# Designing a minibinder against MepB

The target is the MepB protein from Neisseriaceae.

Target sequence: MPDSFNLFQEQFLKPLGKTTANIEREKESAEYGAVRFEMDGQTCLFRQTKHTPQKIGQFVVLWKRPAMSGEIAPFDRDDGIDKVIVLADEHPRFGVFVFPCRLLVEKDIFSEQSIGGKRAFRVYAPWVMPSAAQAKRAKIWQCAHFVELTDATQGLAQLAKVL

Starting binder: DDELEEMLKQIENPELKKEYRKLLRELKKFKRSYKKSIKKIKKIHKNGGKDDEDDEADVQMLLKDIRPSYKVQREEYLEKLEKILEKDQQ

Modelled complex:
Amino acid sequence: MPDSFNLFQEQFLKPLGKTTANIEREKESAEYGAVRFEMDGQTCLFRQTKHTPQKIGQFVVLWKRPAMSGEIAPFDRDDGIDKVIVLADEHPRFGVFVFPCRLLVEKDIFSEQSIGGKRAFRVYAPWVMPSAAQAKRAKIWQCAHFVELTDATQGLAQLAKVL
Amino acid sequence: DDELEEMLKQIENPELKKEYRKLLRELKKFKRSYKKSIKKIKKIHKNGGKDDEDDEADVQMLLKDIRPSYKVQREEYLEKLEKILEKDQQ
């Protein structure tokens, strides 16, 4: 298991009493700590961001390969994914975005009926200050779904409300 | 490609020739699928905004992440095709 997922599971999911099952690494996105798992009957994807020093925000891939020899594609509304959890860090601060499926469809990150969607996108944690208008708008809706975990006691209380 | 087609013509065993032709068609489909993925990545990321440098950097990041998977899958096809040639020479 990726170190970031193990940390998230041990320090946050277990203390919250979350039941996890069917934990699978996603080998093609392994550099992003990619894991698929079930949590309390919900199907979740886990990702860790990649830092990009030349560009503000942090990068995450979110794609599938439906057929072995086929194209990569965005995840779709009907793929059965309930949440995508994205861990972002900038020492000493870190936290997770908890994006429900309907939000990702609304924001054209998940496809709908195989139309639209993205294979990767940038996230902007509260401590990131983008100047471009599109990035500022993205930060607003993304941070509405962000839980800072730097203080474990406060982080656990907030995370319990969104998981 | 031209070389793989030339090897196909040289296969003597009819069943091995049929198997080789099927795998060669699958390899060609895989190459087209990769090209389509590249085009879709570039189109979708550019349509998202007016910040050309930001879009290009994101495209390169994604391409860097999928390129190794493509190379591995392509080599698997080439190994299967080579094994058919080895069987025909036995």

All structures and reported effects on binding come from computation, not experiment.

## 1. K36Y and D58E

The first design swaps binder Lys36 in helix 2 and Asp58 in helix 3. Their contacts are unknown, since the starting binder cannot be placed reliably. The pair ranks worse. Placement stays uncertain, leaving no structural explanation.

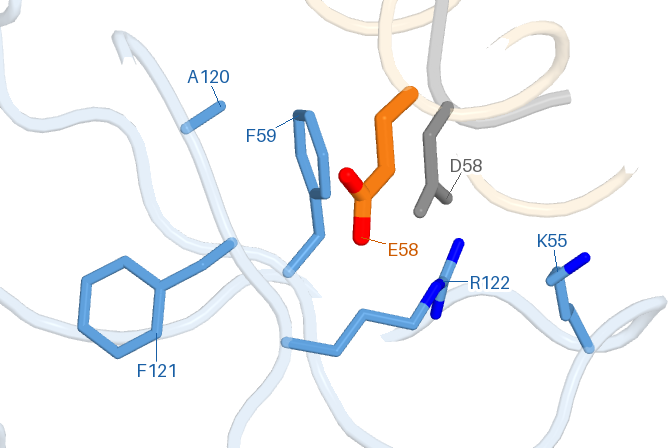
D58E near target Lys55, Phe59 and Arg122, with the old side chain gray, the new one orange and target residues blue. Here and below, any dashes link polar atoms that lie close in one sampled model; the text goes by what most predictions agree on, which may be fewer bonds.

## 2. D58E

Binder Asp58, still without known partners, now changes alone. The swap is predicted to be deleterious. No dependable binding mode emerges, but with charge preserved, side-chain length may matter.

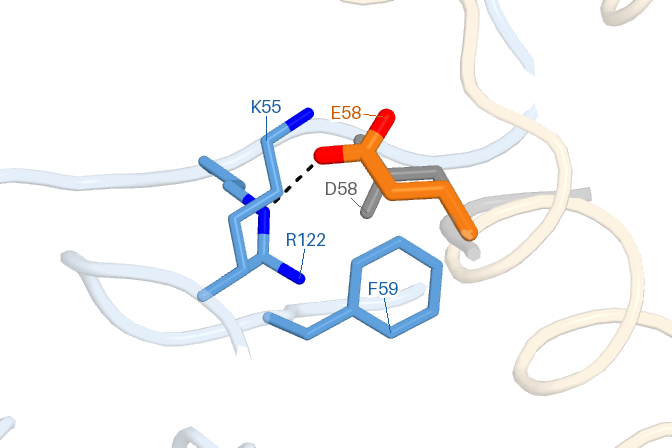
D58E beside target Lys55, Phe59 and Arg122.

## 3. S33A

Ser33 in binder helix 2, whose contacts are also undefined, loses its hydroxyl. The modelled interface improves greatly, and this becomes the working design. The binder now has a credible position, with Ala33 against target Gly70. Alanine favors helices and probably suits a close approach to this loop's backbone.

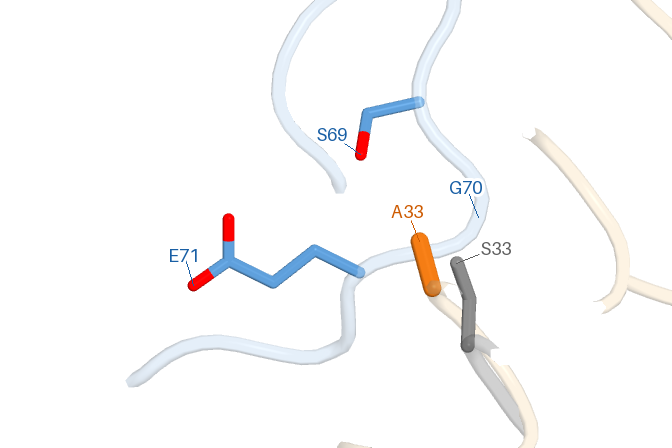
S33A with target Ser69, Gly70 and Glu71.

## 4. D58N and I66E

In binder helix 3, Asp58 forms salt bridges with target Lys55 and Arg122 and touches Phe59, while binder Ile66 rests against target Trp63 and Ile72. Swapping both is predicted to destabilize the complex severely. The binder's position becomes uncertain. Lost charge pairing or a carboxylate on a hydrophobic patch could each be responsible.

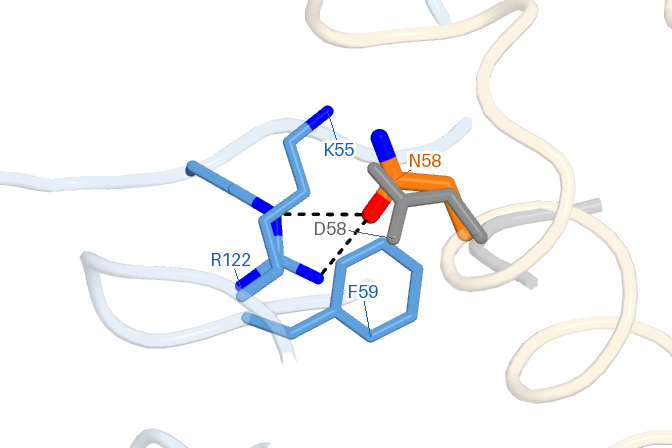
D58N with target Lys55, Phe59 and Arg122.

## 5. L62F

Leu62 in binder helix 3 contacts target Val61, Arg119 and Ala120. With phenylalanine there, the design ranks far worse. The ring additionally reaches target Phe59, Trp63 and Ile72, but binder Phe30, Ile41 and Ser69 lose target Gly70, Arg119 and Glu28, respectively. In this background, the extra bulk may disturb packing elsewhere.

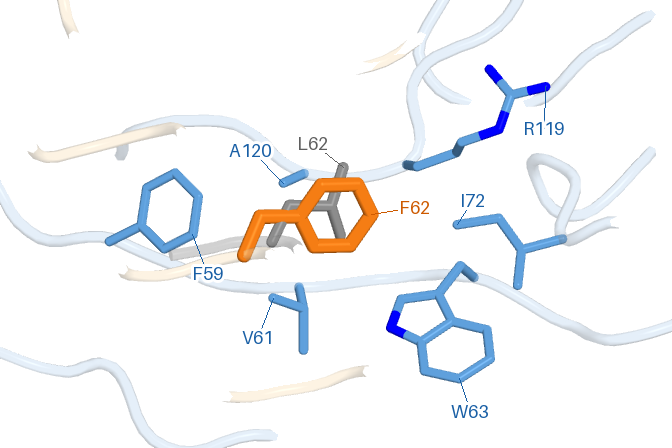
L62F among target Phe59, Val61, Trp63 and Ile72.

## 6. Y34Q

Tyr34 in binder helix 2 lies against target Gly70 and Ile72. The modelled interaction gets weaker with glutamine. The new residue makes no lasting target contact, suggesting that the aromatic ring provides useful packing against this loop.

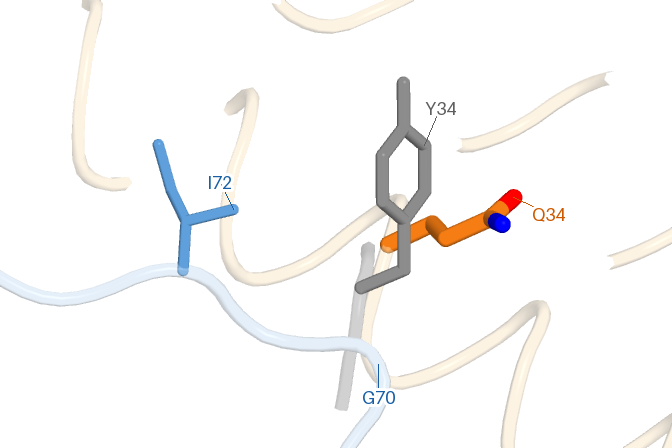
Y34Q near target Gly70 and Ile72.

## 7. D58L and I66W

Leucine replaces binder Asp58, the partner of target Lys55 and Arg122, and tryptophan replaces binder Ile66, beside target Trp63 and Ile72. The modelled interface deteriorates sharply. No reliable arrangement remains. Leucine cannot form salt bridges and tryptophan may be too large, but their effects cannot be separated.

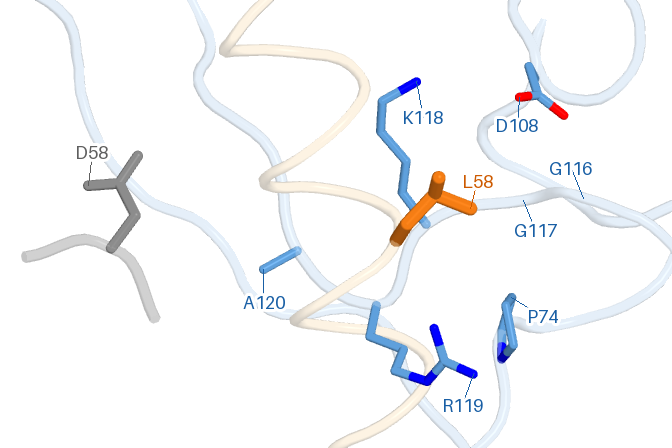
D58L, with the variant overlaid on the earlier design's pose, near target Lys118, Arg119 and Ala120.

## 8. E53R and M61K

In binder helix 3, Glu53 has no persistent partner, whereas Met61 touches target Lys50, Thr52 and Phe59. Together the swaps are predicted to be strongly deleterious. The binder shifts, its Arg53 finds no partner, and its Lys61 keeps target Phe59 but sits near the positive Lys50. Repulsion is plausible, although E53R may contribute.

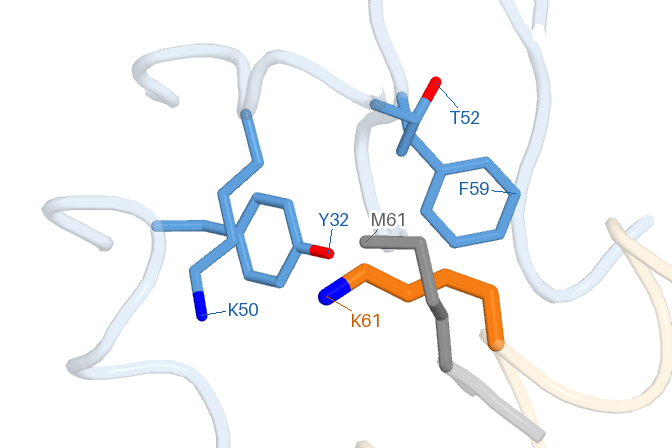
M61K with target Lys50, Thr52 and Phe59.

## 9. E53R and D65N

The unengaged binder Glu53 changes along with Asp65, a helix 3 residue that hydrogen-bonds to target Ser29 and Trp63 and touches Tyr32 and Val61. This design ranks far worse. Binder Asn65 loses target Ser29 while keeping the others, and binder Arg53 meets target Gln134 near the positive Lys118. Either the missing bond or repulsion could be costly.

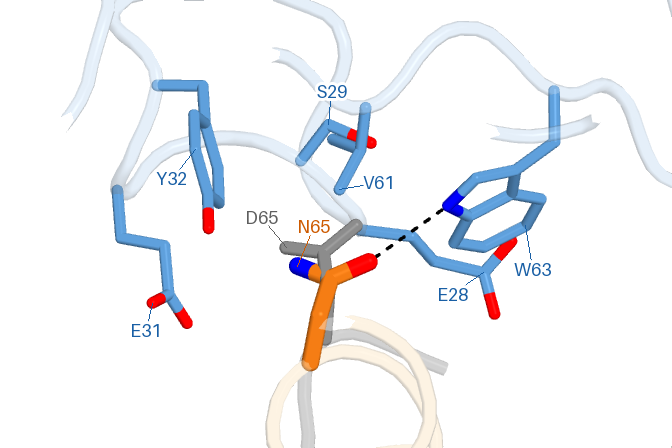
D65N among target Ser29, Tyr32, Val61 and Trp63.

## 10. F30W and D65Y

Phe30 in binder helix 2 leans on target Ser69 and Gly70, while binder Asp65 bonds to target Ser29 and Trp63. With both enlarged, the modelled interaction gets much weaker. Binder Trp30 only grazes target Ser69, and binder Tyr65 bonds instead to target Glu31 and Arg65. Binder Ala33 and Ser37 lose their loop contacts, so the added bulk may pry helix 2 away.

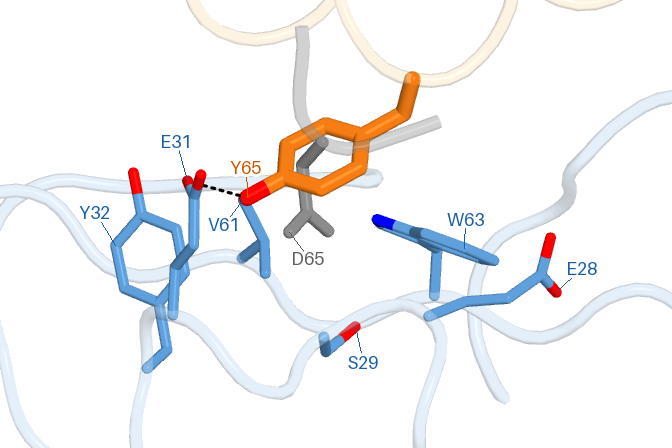
D65Y with target Ser29, Glu31, Tyr32 and Trp63.

## 11. Y34F and Y70R

Binder Tyr34 contacts target Gly70 and Ile72, and Tyr70 in binder helix 3 just brushes target Arg65. The swaps are predicted to destabilize the complex greatly. The binder docks differently, leaving its Phe34 without a stable contact. Its Arg70 bonds to the backbone of target Gly70 but approaches target Arg65, a possibly repulsive pairing. Neither swap is tested alone.

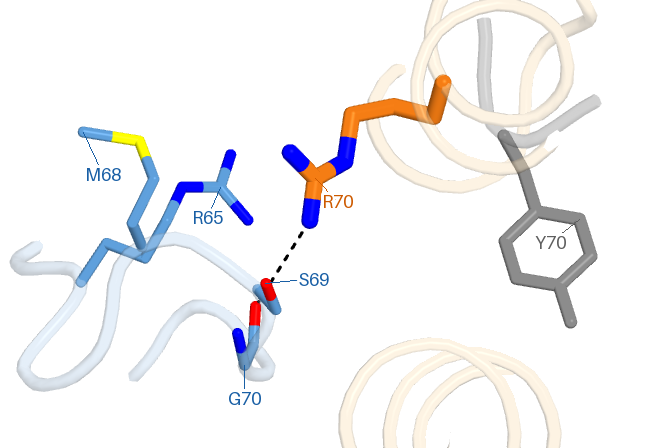
Y70R, with the old binder overlaid on the new pose, near target Arg65 and Gly70.

## 12. A33T and E53H

Binder Ala33 sits against target Gly70, while binder Glu53 has no regular contact. The double swap ranks far worse. The binder can no longer be placed with confidence. Branched threonine may fit poorly where alanine also outranks serine, though His53 could share the blame.

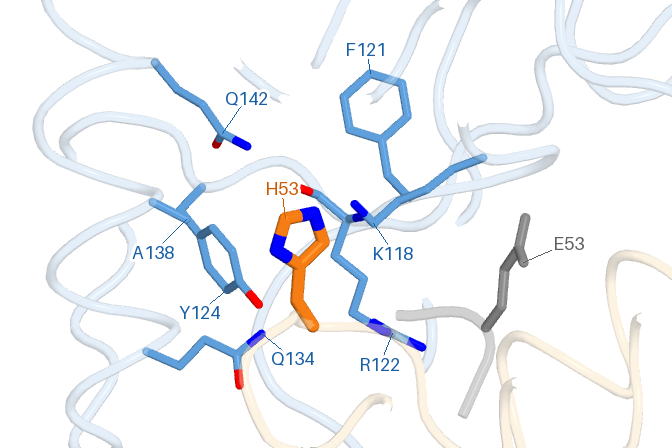
E53H, with the variant overlaid on the earlier design's pose, near target Lys118, Arg122 and Gln134.

## 13. S37D and K40R

In binder helix 2, Ser37 touches target Ile72 and hydrogen-bonds to its backbone, while binder Lys40 skims target Arg119. The pair is predicted to stabilize the complex, and both swaps join S33A in the working design.

Binder Asp37 keeps the backbone bond and also touches target Glu71, which forms a salt bridge with binder Arg40. These contacts may outweigh the like charges nearby, target Glu71 for the aspartate and target Arg119 for the arginine. Neither swap earns sole credit, and binder Lys40 makes a similar bridge in several losing designs. Meanwhile, binder Phe30 trades target Gly70 for Arg65, and binder Ile41 leaves target Arg119.

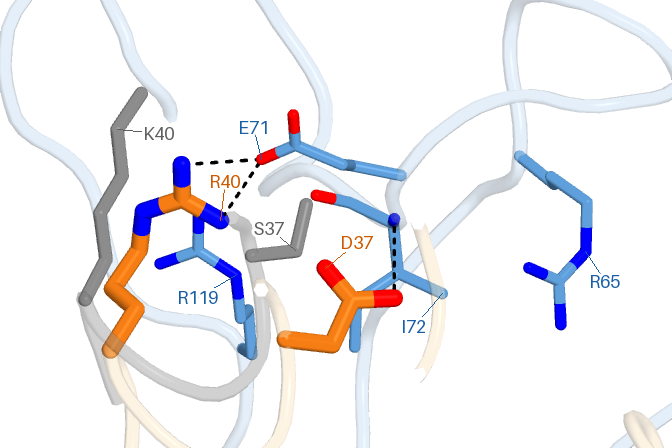
S37D and K40R with target Glu71, Ile72 and Arg119.

## 14. L62F

In the new working design, binder Leu62 touches target Arg119 and Ala120. Phenylalanine is predicted to be roughly neutral, so leucine stays. The ring reaches the same target residues as in design 5. The binder Phe30 and Ile41 contacts it disrupted there are already absent, which may explain why the penalty disappears.

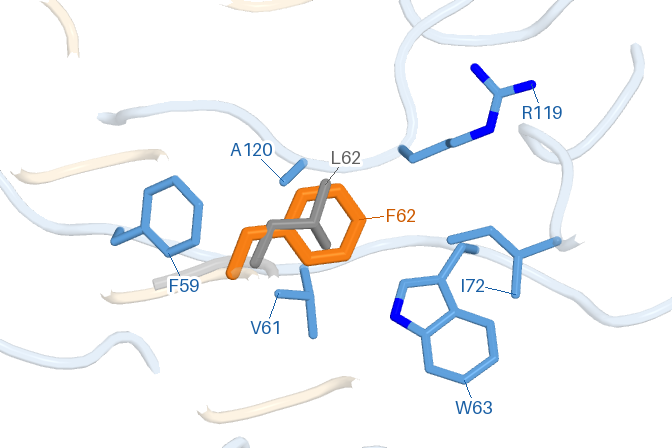
L62F among target Phe59, Trp63, Arg119 and Ala120.

## 15. M61V

Valine replaces binder Met61, which contacts target Lys50, Thr52 and Phe59. The design ranks about the same, and methionine is retained. Binder Val61 still touches target Thr52 and Phe59, suggesting that nonpolar contact with these two is sufficient.

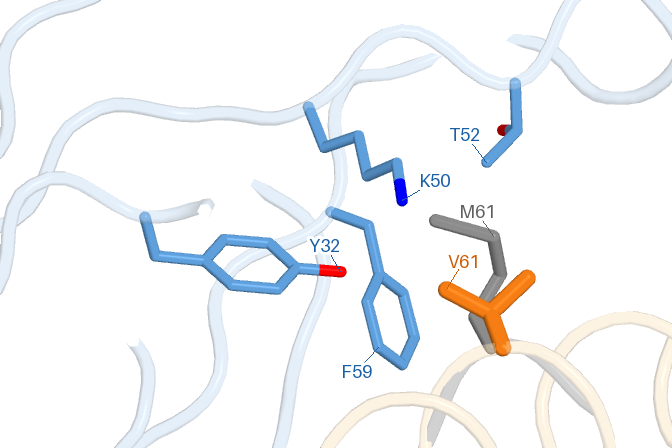
M61V beside target Lys50, Thr52 and Phe59.

## 16. D37T

Binder Asp37 lies against target Glu71 and Ile72, bonding to the latter's backbone. With threonine, the modelled interface deteriorates badly. Thr37 bonds to target Glu71 instead, and binder Asp65 loses target Ser29. The backbone bond, made by both serine and aspartate, may matter more than relieving charge repulsion.

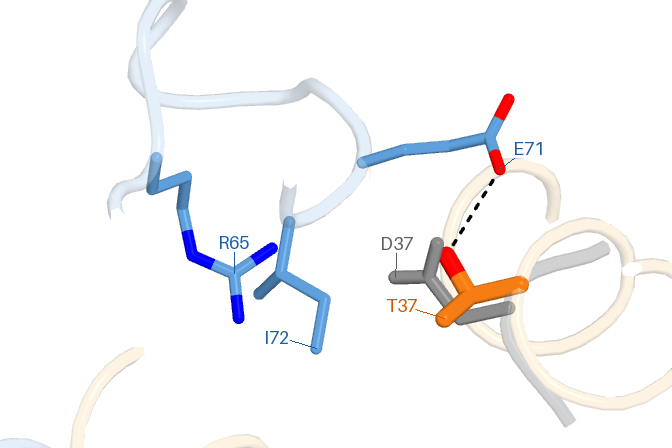
D37T with target Arg65, Glu71 and Ile72.

## 17. K36D and D58N

Binder Lys36 rests on target Glu71, and binder Asp58 pairs with target Lys55 and Arg122. After both swaps, the modelled interaction gets much weaker. Binder Asp36 puts a negative charge beside target Glu71, while binder Asn58 hydrogen-bonds to target Arg122 but forms no salt bridges. Both changes plausibly worsen the charge match.

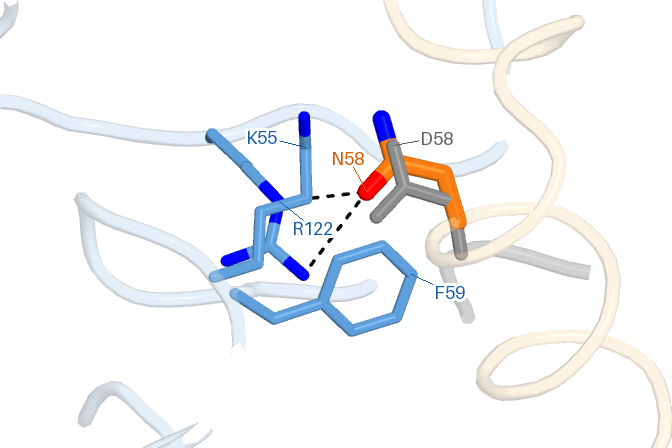
D58N near target Lys55, Phe59 and Arg122.

## What MepB wants from a binder

The best overall is design 13, which carries S33A, S37D and K40R and ranks far better than the start.

Final binder: DDELEEMLKQIENPELKKEYRKLLRELKKFKRAYKKDIKRIKKIHKNGGKDDEDDEADVQMLLKDIRPSYKVQREEYLEKLEKILEKDQQ

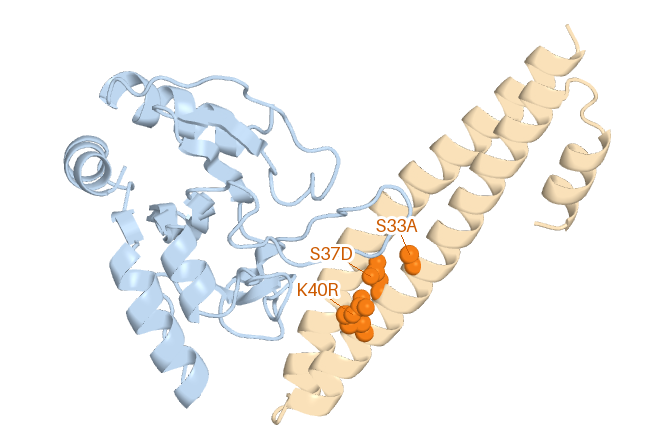
The final complex, with the target pale blue, the binder pale orange and the side chains changed by S33A, S37D and K40R as orange spheres.

On binder helix 2, the predictions favor a close fit to the target loop from Ser69 to Ile72. Small, nonpolar Ala33 has the clearest support. Binder position 37 appears to need a hydrogen bond to the backbone of target Ile72, and does best as aspartate alongside Arg40, which pairs with target Glu71. Tyrosine is preferred over glutamine at binder position 34.

On helix 3, they favor binder Asp58 facing target Lys55 and Arg122, and binder Asp65 bonding to target Ser29 and Trp63. Moderately sized nonpolar binder residues complete the surface: methionine or valine at 61, leucine at 62 and isoleucine at 66. Much of this evidence comes from paired swaps, so individual preferences are tentative.

The predictions argue against neutralizing those aspartates, putting charges at the nonpolar positions, or enlarging side chains just to touch more of the target.